The target is UDP-N-acetylmuramoylalanine--D-glutamate ligase from Bacillales.

Target sequence, possibly a single domain: MRPMVEFCVSNLSLGSETVKKILEEENEVDVLEYGCLGNCGQCFVQPYALVNGRLIVGEDAQDLLTAIRTYIEKVRAEDEAWRELGF

Starting nanobody, numbered sequentially along the chain: EVQLVESGGGLVQPGGSLRLSCAASGRTSDINHQGWYRQAPGKGRELVAGIDVASGETGYADSVKGRFTISRDNAKNTLYLQMNSLRPEDTAVYYCAFRARRLRRGRPVSTYYWGQGTLVTVSS

Every statement about binding rests on computed assessments of predicted structures, not on measurement.

## Variant 1: H33->V + G35->M

Relative to the starting design, our first incumbent, H33->V + G35->M is predicted to bind far worse. In the incumbent's CDR1, H33 rests against target W82 and F87, while G35 just reaches W82. The variant yields no reliable model of the complex, so there are no new contacts to inspect. Losing the histidine ring or crowding the space beside the glycine could each be responsible. Neither change is kept.

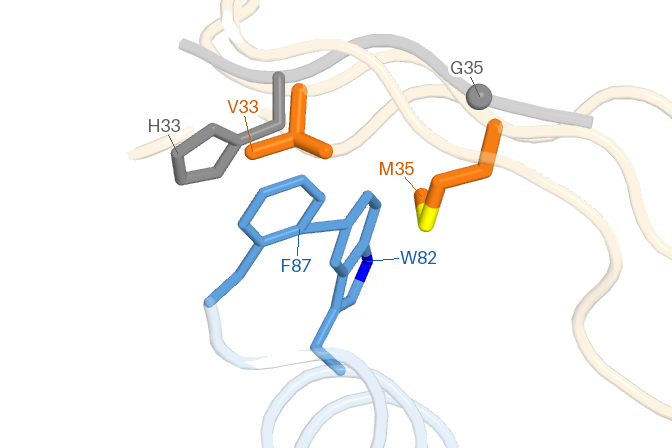
H33->V + G35->M near target W82 and F87, with old side chains in gray, new ones in orange and target residues in blue. Throughout, dashed lines are the polar contacts of just the one model drawn; the text counts only contacts that most of the models share.

## Variant 2: G35->F + P108->F

G35->F + P108->F is expected to disfavor complex formation. Binder F35 now lies against target W82, but framework Y37 loses its hydrogen bonds to target E78 and W82. In CDR3, F108 only grazes target M1, where proline fits closely. New contacts from binder Y112 and W114 apparently do not compensate, and the starting design stays.

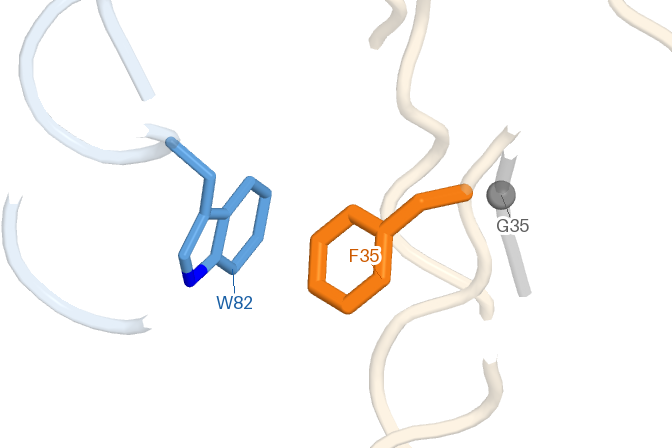
G35->F beside target W82.

## Variant 3: Q34->K + R107->L

Following Q34->K + R107->L, the target is predicted to be bound about as well as by the incumbent. Binder position 34 hardly meets target W82 with either side chain. In CDR3, L107 gives up the arginine's salt bridge to target D30 but preserves contact with target M4. This suggests that the bridge is dispensable here. The incumbent is retained.

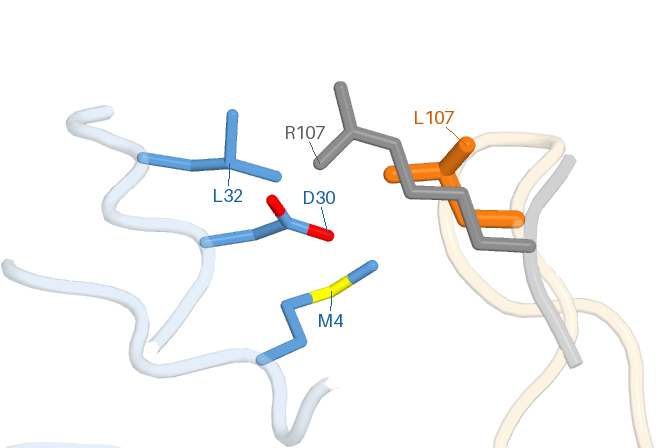
R107->L with target M4, D30 and L32.

## Variant 4: V109->P + S110->A

V109->P + S110->A is worth a look, because it impairs modelled binding. Binder P109 stays against target N52 but loses target M4, and A110 lacks the serine's hydrogen bonds to target N52 and D79. Binder R104 also lets go of target M4 and E6. Proline restricts the backbone, so a reshaped CDR3 is a plausible cause, although the alanine's effect is not separated. Both changes are dropped.

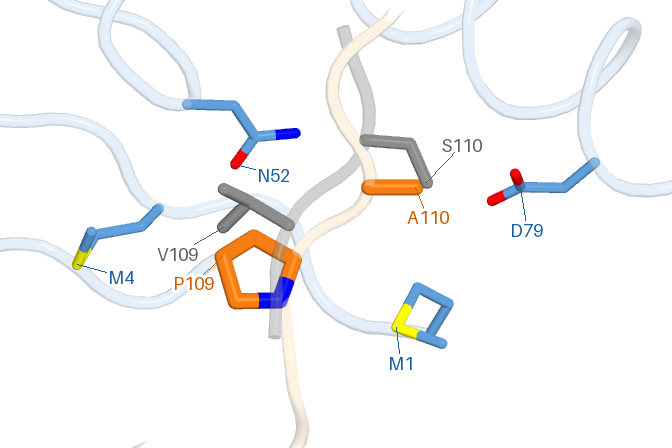
V109->P + S110->A with target M1, M4, N52 and D79.

## Variant 5: E57->A + R105->H

Relative to the incumbent, E57->A + R105->H is expected to bind about the same. Position 57 in CDR2 remains at the fringe of target F87. Binder H105 trades a salt bridge with target E6 for hydrogen bonds to target E6 and Y34, and still leans on target L32 and Y34. A polar ring thus seems an adequate substitute for arginine, but the incumbent stands.

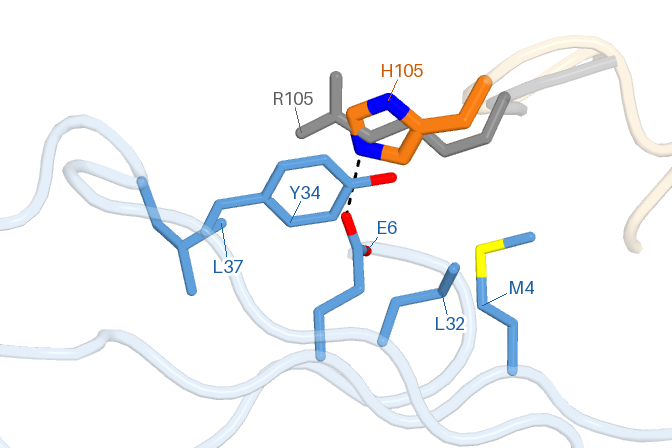
R105->H among target M4, E6, L32 and Y34.

## Variant 6: G50->Y + I51->L

G50->Y + I51->L is predicted to disfavor complex formation. In CDR2, Y50 presses on target W82, L85 and F87, which glycine scarcely reaches, while L51 makes no lasting contact.

Although binder Y112 gains contacts, Y37 loses its hydrogen bond to target W82, D52 its contact with target F87, and R99 its salt bridge to target D79. The large ring may fill the space at the cost of displacing its neighbors. The variant is set aside.

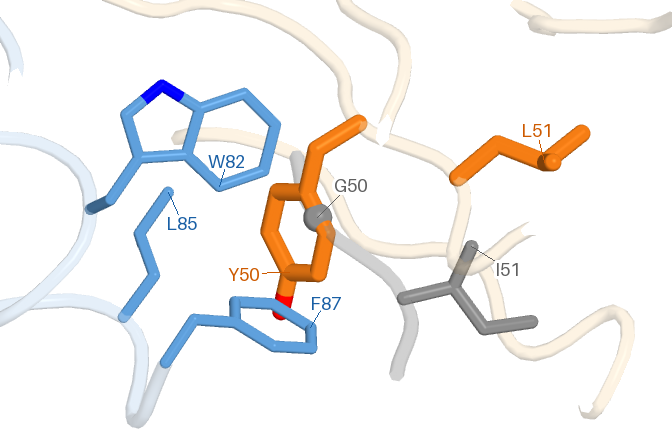
G50->Y + I51->L facing target W82, L85 and F87.

## Variant 7: R104->T + V109->T

After R104->T + V109->T, the target is expected to be held about as well as before. Binder T104 keeps contact with target M4 but loses target G53 and the salt bridge to target E6. Binder T109, branched like valine, still sits against target M4 and N52. Shape at 109 appears to matter more than strict hydrophobicity, and the charge at 104 looks optional. The incumbent is unchanged.

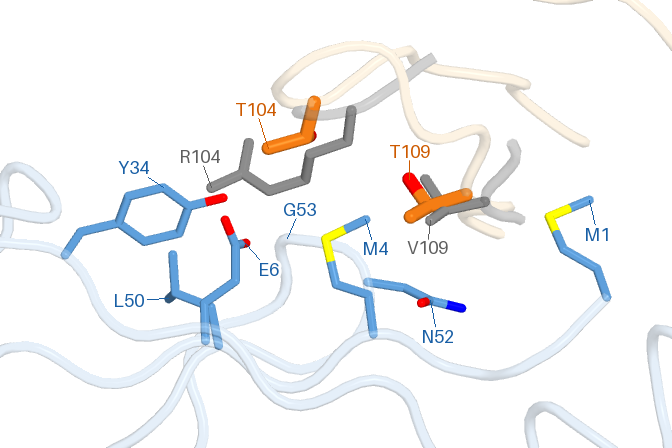
R104->T + V109->T with target M4, E6, N52 and G53.

## Variant 8: P108->L + Y112->Q

P108->L + Y112->Q deserves attention, because it improves predicted binding. Binder L108 contacts target M1 much as proline does. At binder position 112, tyrosine lies against target E78 and W82 and hydrogen-bonds to target D79; glutamine keeps the E78 contact and hydrogen-bonds to W82 instead.

A slimmer, flexible polar side chain may suit this helix face, even though binder Y37 loses its hold on target E78. This comparison alone cannot divide the credit. Both changes pass into the new incumbent.

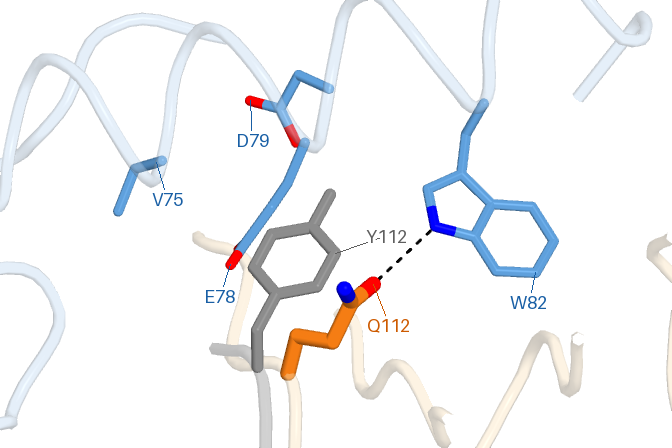
Y112->Q beside target V75, E78, D79 and W82.

## Variant 9: R104->K + S110->K

Relative to the new incumbent, R104->K + S110->K is computed to bind worse. Binder K104 retains a positive charge, yet settles on target M4 without the salt bridge to target E6. Binder K110 lies against target M1 and forfeits the hydrogen bonds to target N52 and D79. Lysine may be too long for the serine's place, and binder R101 and R105 lose contacts too. Neither change is adopted.

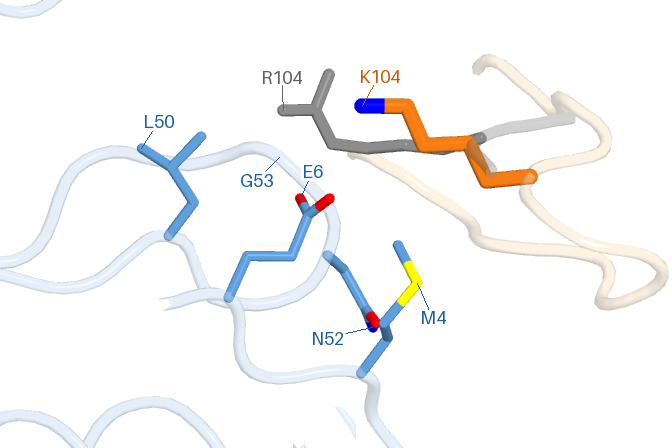
R104->K near target M4, E6 and G53.

## Variant 10: H33->D + G50->H

H33->D + G50->H is expected to strongly disfavor complex formation. No dependable arrangement of the two proteins emerges, so we can reason only from the old contacts. Aspartate would put a charge where binder H33 meets the aromatic target residues W82 and F87, and histidine at 50 would add a bulky polar ring beside the same patch. Either could be costly. The incumbent remains.

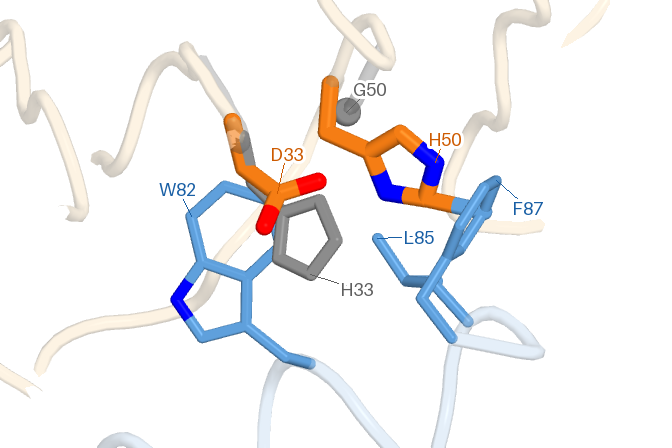
H33->D + G50->H with target W82, L85 and F87.

## Variant 11: R101->E + T111->Q

Following R101->E + T111->Q, the target is predicted to be bound better than by the incumbent. Binder position 101 touches target M1 despite the charge reversal. Binder Q111 brushes target N52, as threonine does, and now also target R54, while binder R99 gains close contact with target D79. These small differences do not clearly explain the gain. Both changes are carried forward.

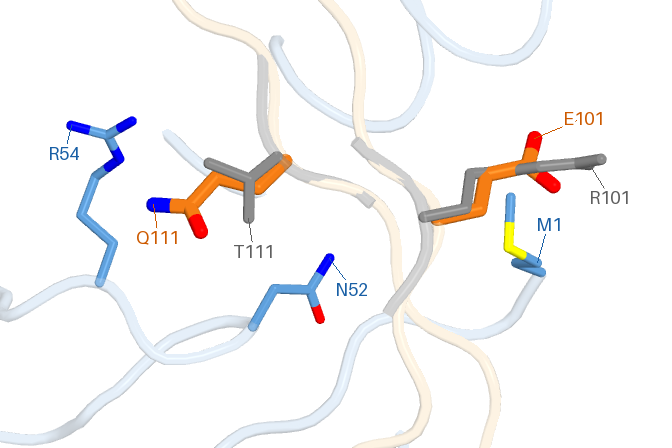
R101->E + T111->Q near target M1, N52 and R54.

## Variant 12: R99->N + R105->N

R99->N + R105->N is instructive, because it greatly impairs computed binding. Binder R99 lies along target D79 and W82 and forms a salt bridge with D79, whereas the shorter N99 hardly reaches W82. Binder N105 hydrogen-bonds to target E6 and Y34 but loses its salt bridge and its contacts with target M4 and L32. Hydrogen bonds from binder S110 and Q112 also disappear.

Since variant 5 tolerates losing the bridge at 105, suspicion falls on position 99, though it is not tested alone. Both arginines stay.

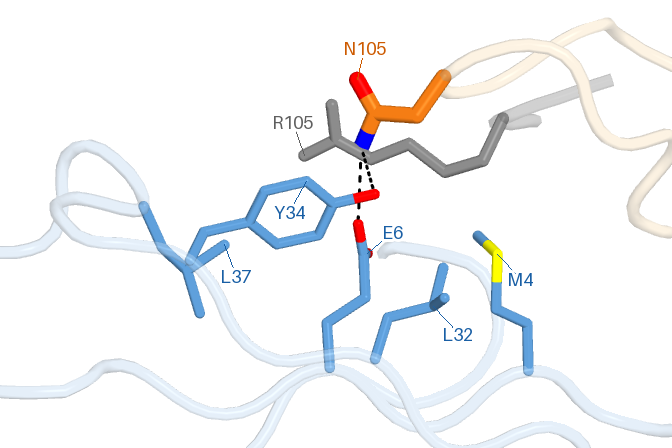
R105->N among target M4, E6, L32 and Y34.

## Variant 13: G35->V + D52->V

Compared with the incumbent, G35->V + D52->V is predicted to bind far worse. Binder V35 gains close contact with target W82, and V52 meets target F87 as aspartate does. Around them, binder H33 loses target F87, while binder Y37 loses its hydrogen bond to target W82 and binder L47 no longer rests on that ring. As in variant 2, a side chain at 35 may disturb the fit around the tryptophan. The incumbent is kept.

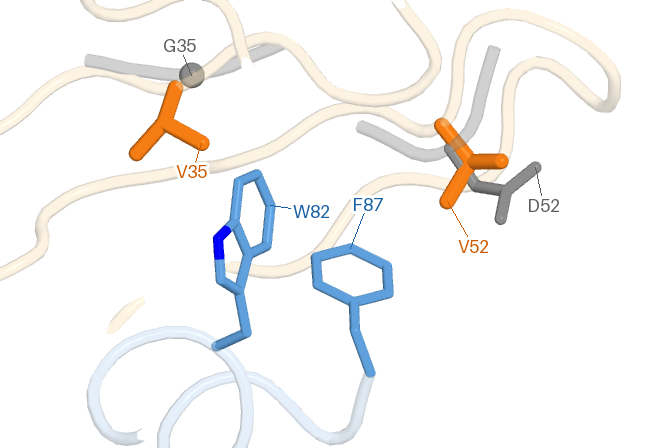
G35->V + D52->V beside target W82 and F87.

## Variant 14: L108->P + S110->A

L108->P + S110->A is expected to leave complex formation largely unaffected. The restored binder P108 still contacts target M1. Binder A110 loses target M1 and the hydrogen bond to target D79, but retains its backbone hydrogen bond to target N52.

The serine hydroxyl therefore seems dispensable. By inference, V109->P is the likelier culprit in variant 4, and Y112->Q the likelier source of the gain in variant 8. The incumbent keeps L108 and S110.

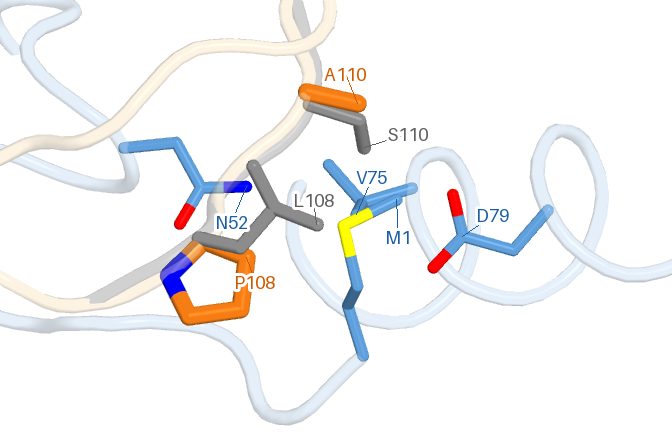
L108->P + S110->A with target M1, N52, V75 and D79.

## Variant 15: G50->P + R102->F

With G50->P + R102->F, the target is predicted to be bound better than by the incumbent. Binder P50 fits against target W82, L85 and F87, while F102 skims target N52, where arginine has no stable contact. Binder Y37 now nestles against target W82, and binder R105 and Q111 gain hydrogen bonds to target Y34 and the target N52 backbone, respectively.

Compact, nonpolar proline plausibly fills the gap without the disruption seen in the tyrosine variant, although F102 may contribute. Both changes join the incumbent.

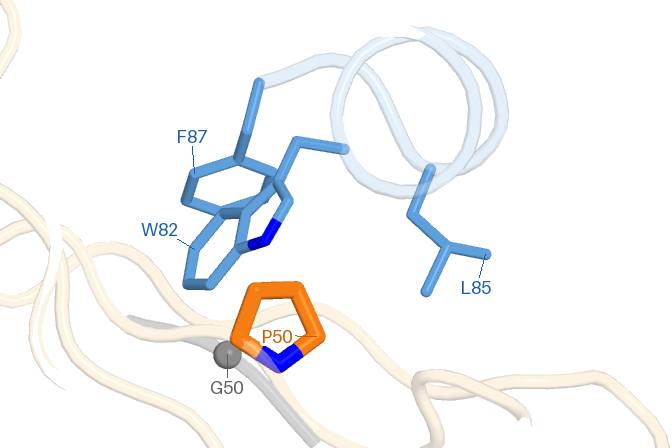
G50->P facing target W82, L85 and F87.

## Variant 16: I51->P + R104->Q

I51->P + R104->Q merits a look, because it severely impairs predicted binding. In the incumbent, I51 only grazes target F87, and R104 contacts target M4, E6 and G53. The variant cannot be placed on the target with confidence. Because variant 7 tolerates an uncharged residue at 104, a distortion of CDR2 by consecutive prolines is the more plausible explanation, though unproven. Neither change is kept.

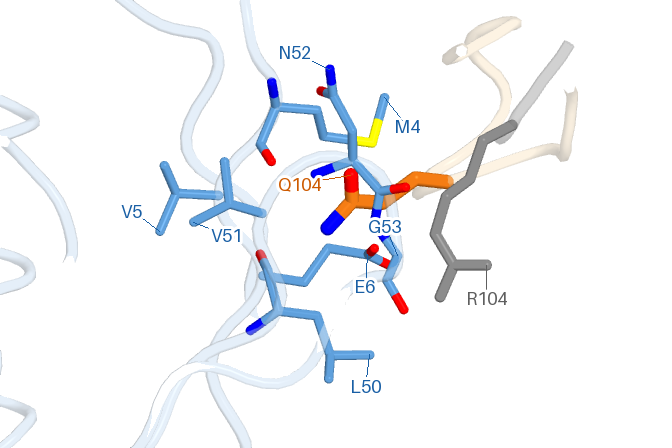
R104->Q, with the variant overlaid on the incumbent's pose, near target M4, E6, N52 and G53.

## The resulting design

The best design overall is variant 15, which differs from the start by G50->P + R101->E + R102->F + P108->L + T111->Q + Y112->Q. It is predicted to bind far better than the starting nanobody, and its interface is modelled with confidence.

Final sequence: EVQLVESGGGLVQPGGSLRLSCAASGRTSDINHQGWYRQAPGKGRELVAPIDVASGETGYADSVKGRFTISRDNAKNTLYLQMNSLRPEDTAVYYCAFRAEFLRRGRLVSQQYWGQGTLVTVSS

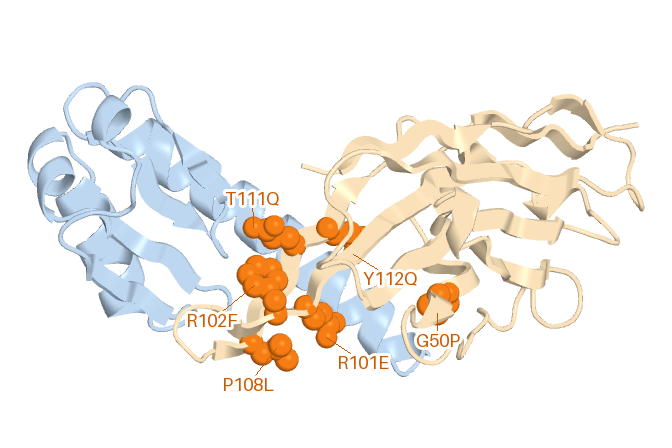
The whole final complex, with the target in pale blue, the binder in pale orange and side chains that differ from the start as orange spheres.

## What this target wants from a binder

The predictions favor a close but uncrowded fit around target W82, L85 and F87. The binder supplies it with rings at H33 and Y37 and nonpolar side chains at L47 and P50, leaving glycine at 35. Beside target E78 and D79, the favored arrangement is a long, positive R99, a slim hydrogen-bonding Q112 and the framework W114.

On the target's strands and adjoining loops, CDR3 packing and backbone contact appear more important than individual salt bridges. Binder position 105 accepts arginine or histidine against target E6 and Y34, position 109 a small branched residue, and position 110 a small residue whose backbone can reach target N52. Positions 104 and 107 can do without their charges.

The predictions argue against adding a side chain at binder position 35, replacing H33, placing an aromatic ring at 50, shortening R99, lengthening 110, or introducing proline at 51 or 109. Each of these cautions is an inference from paired changes.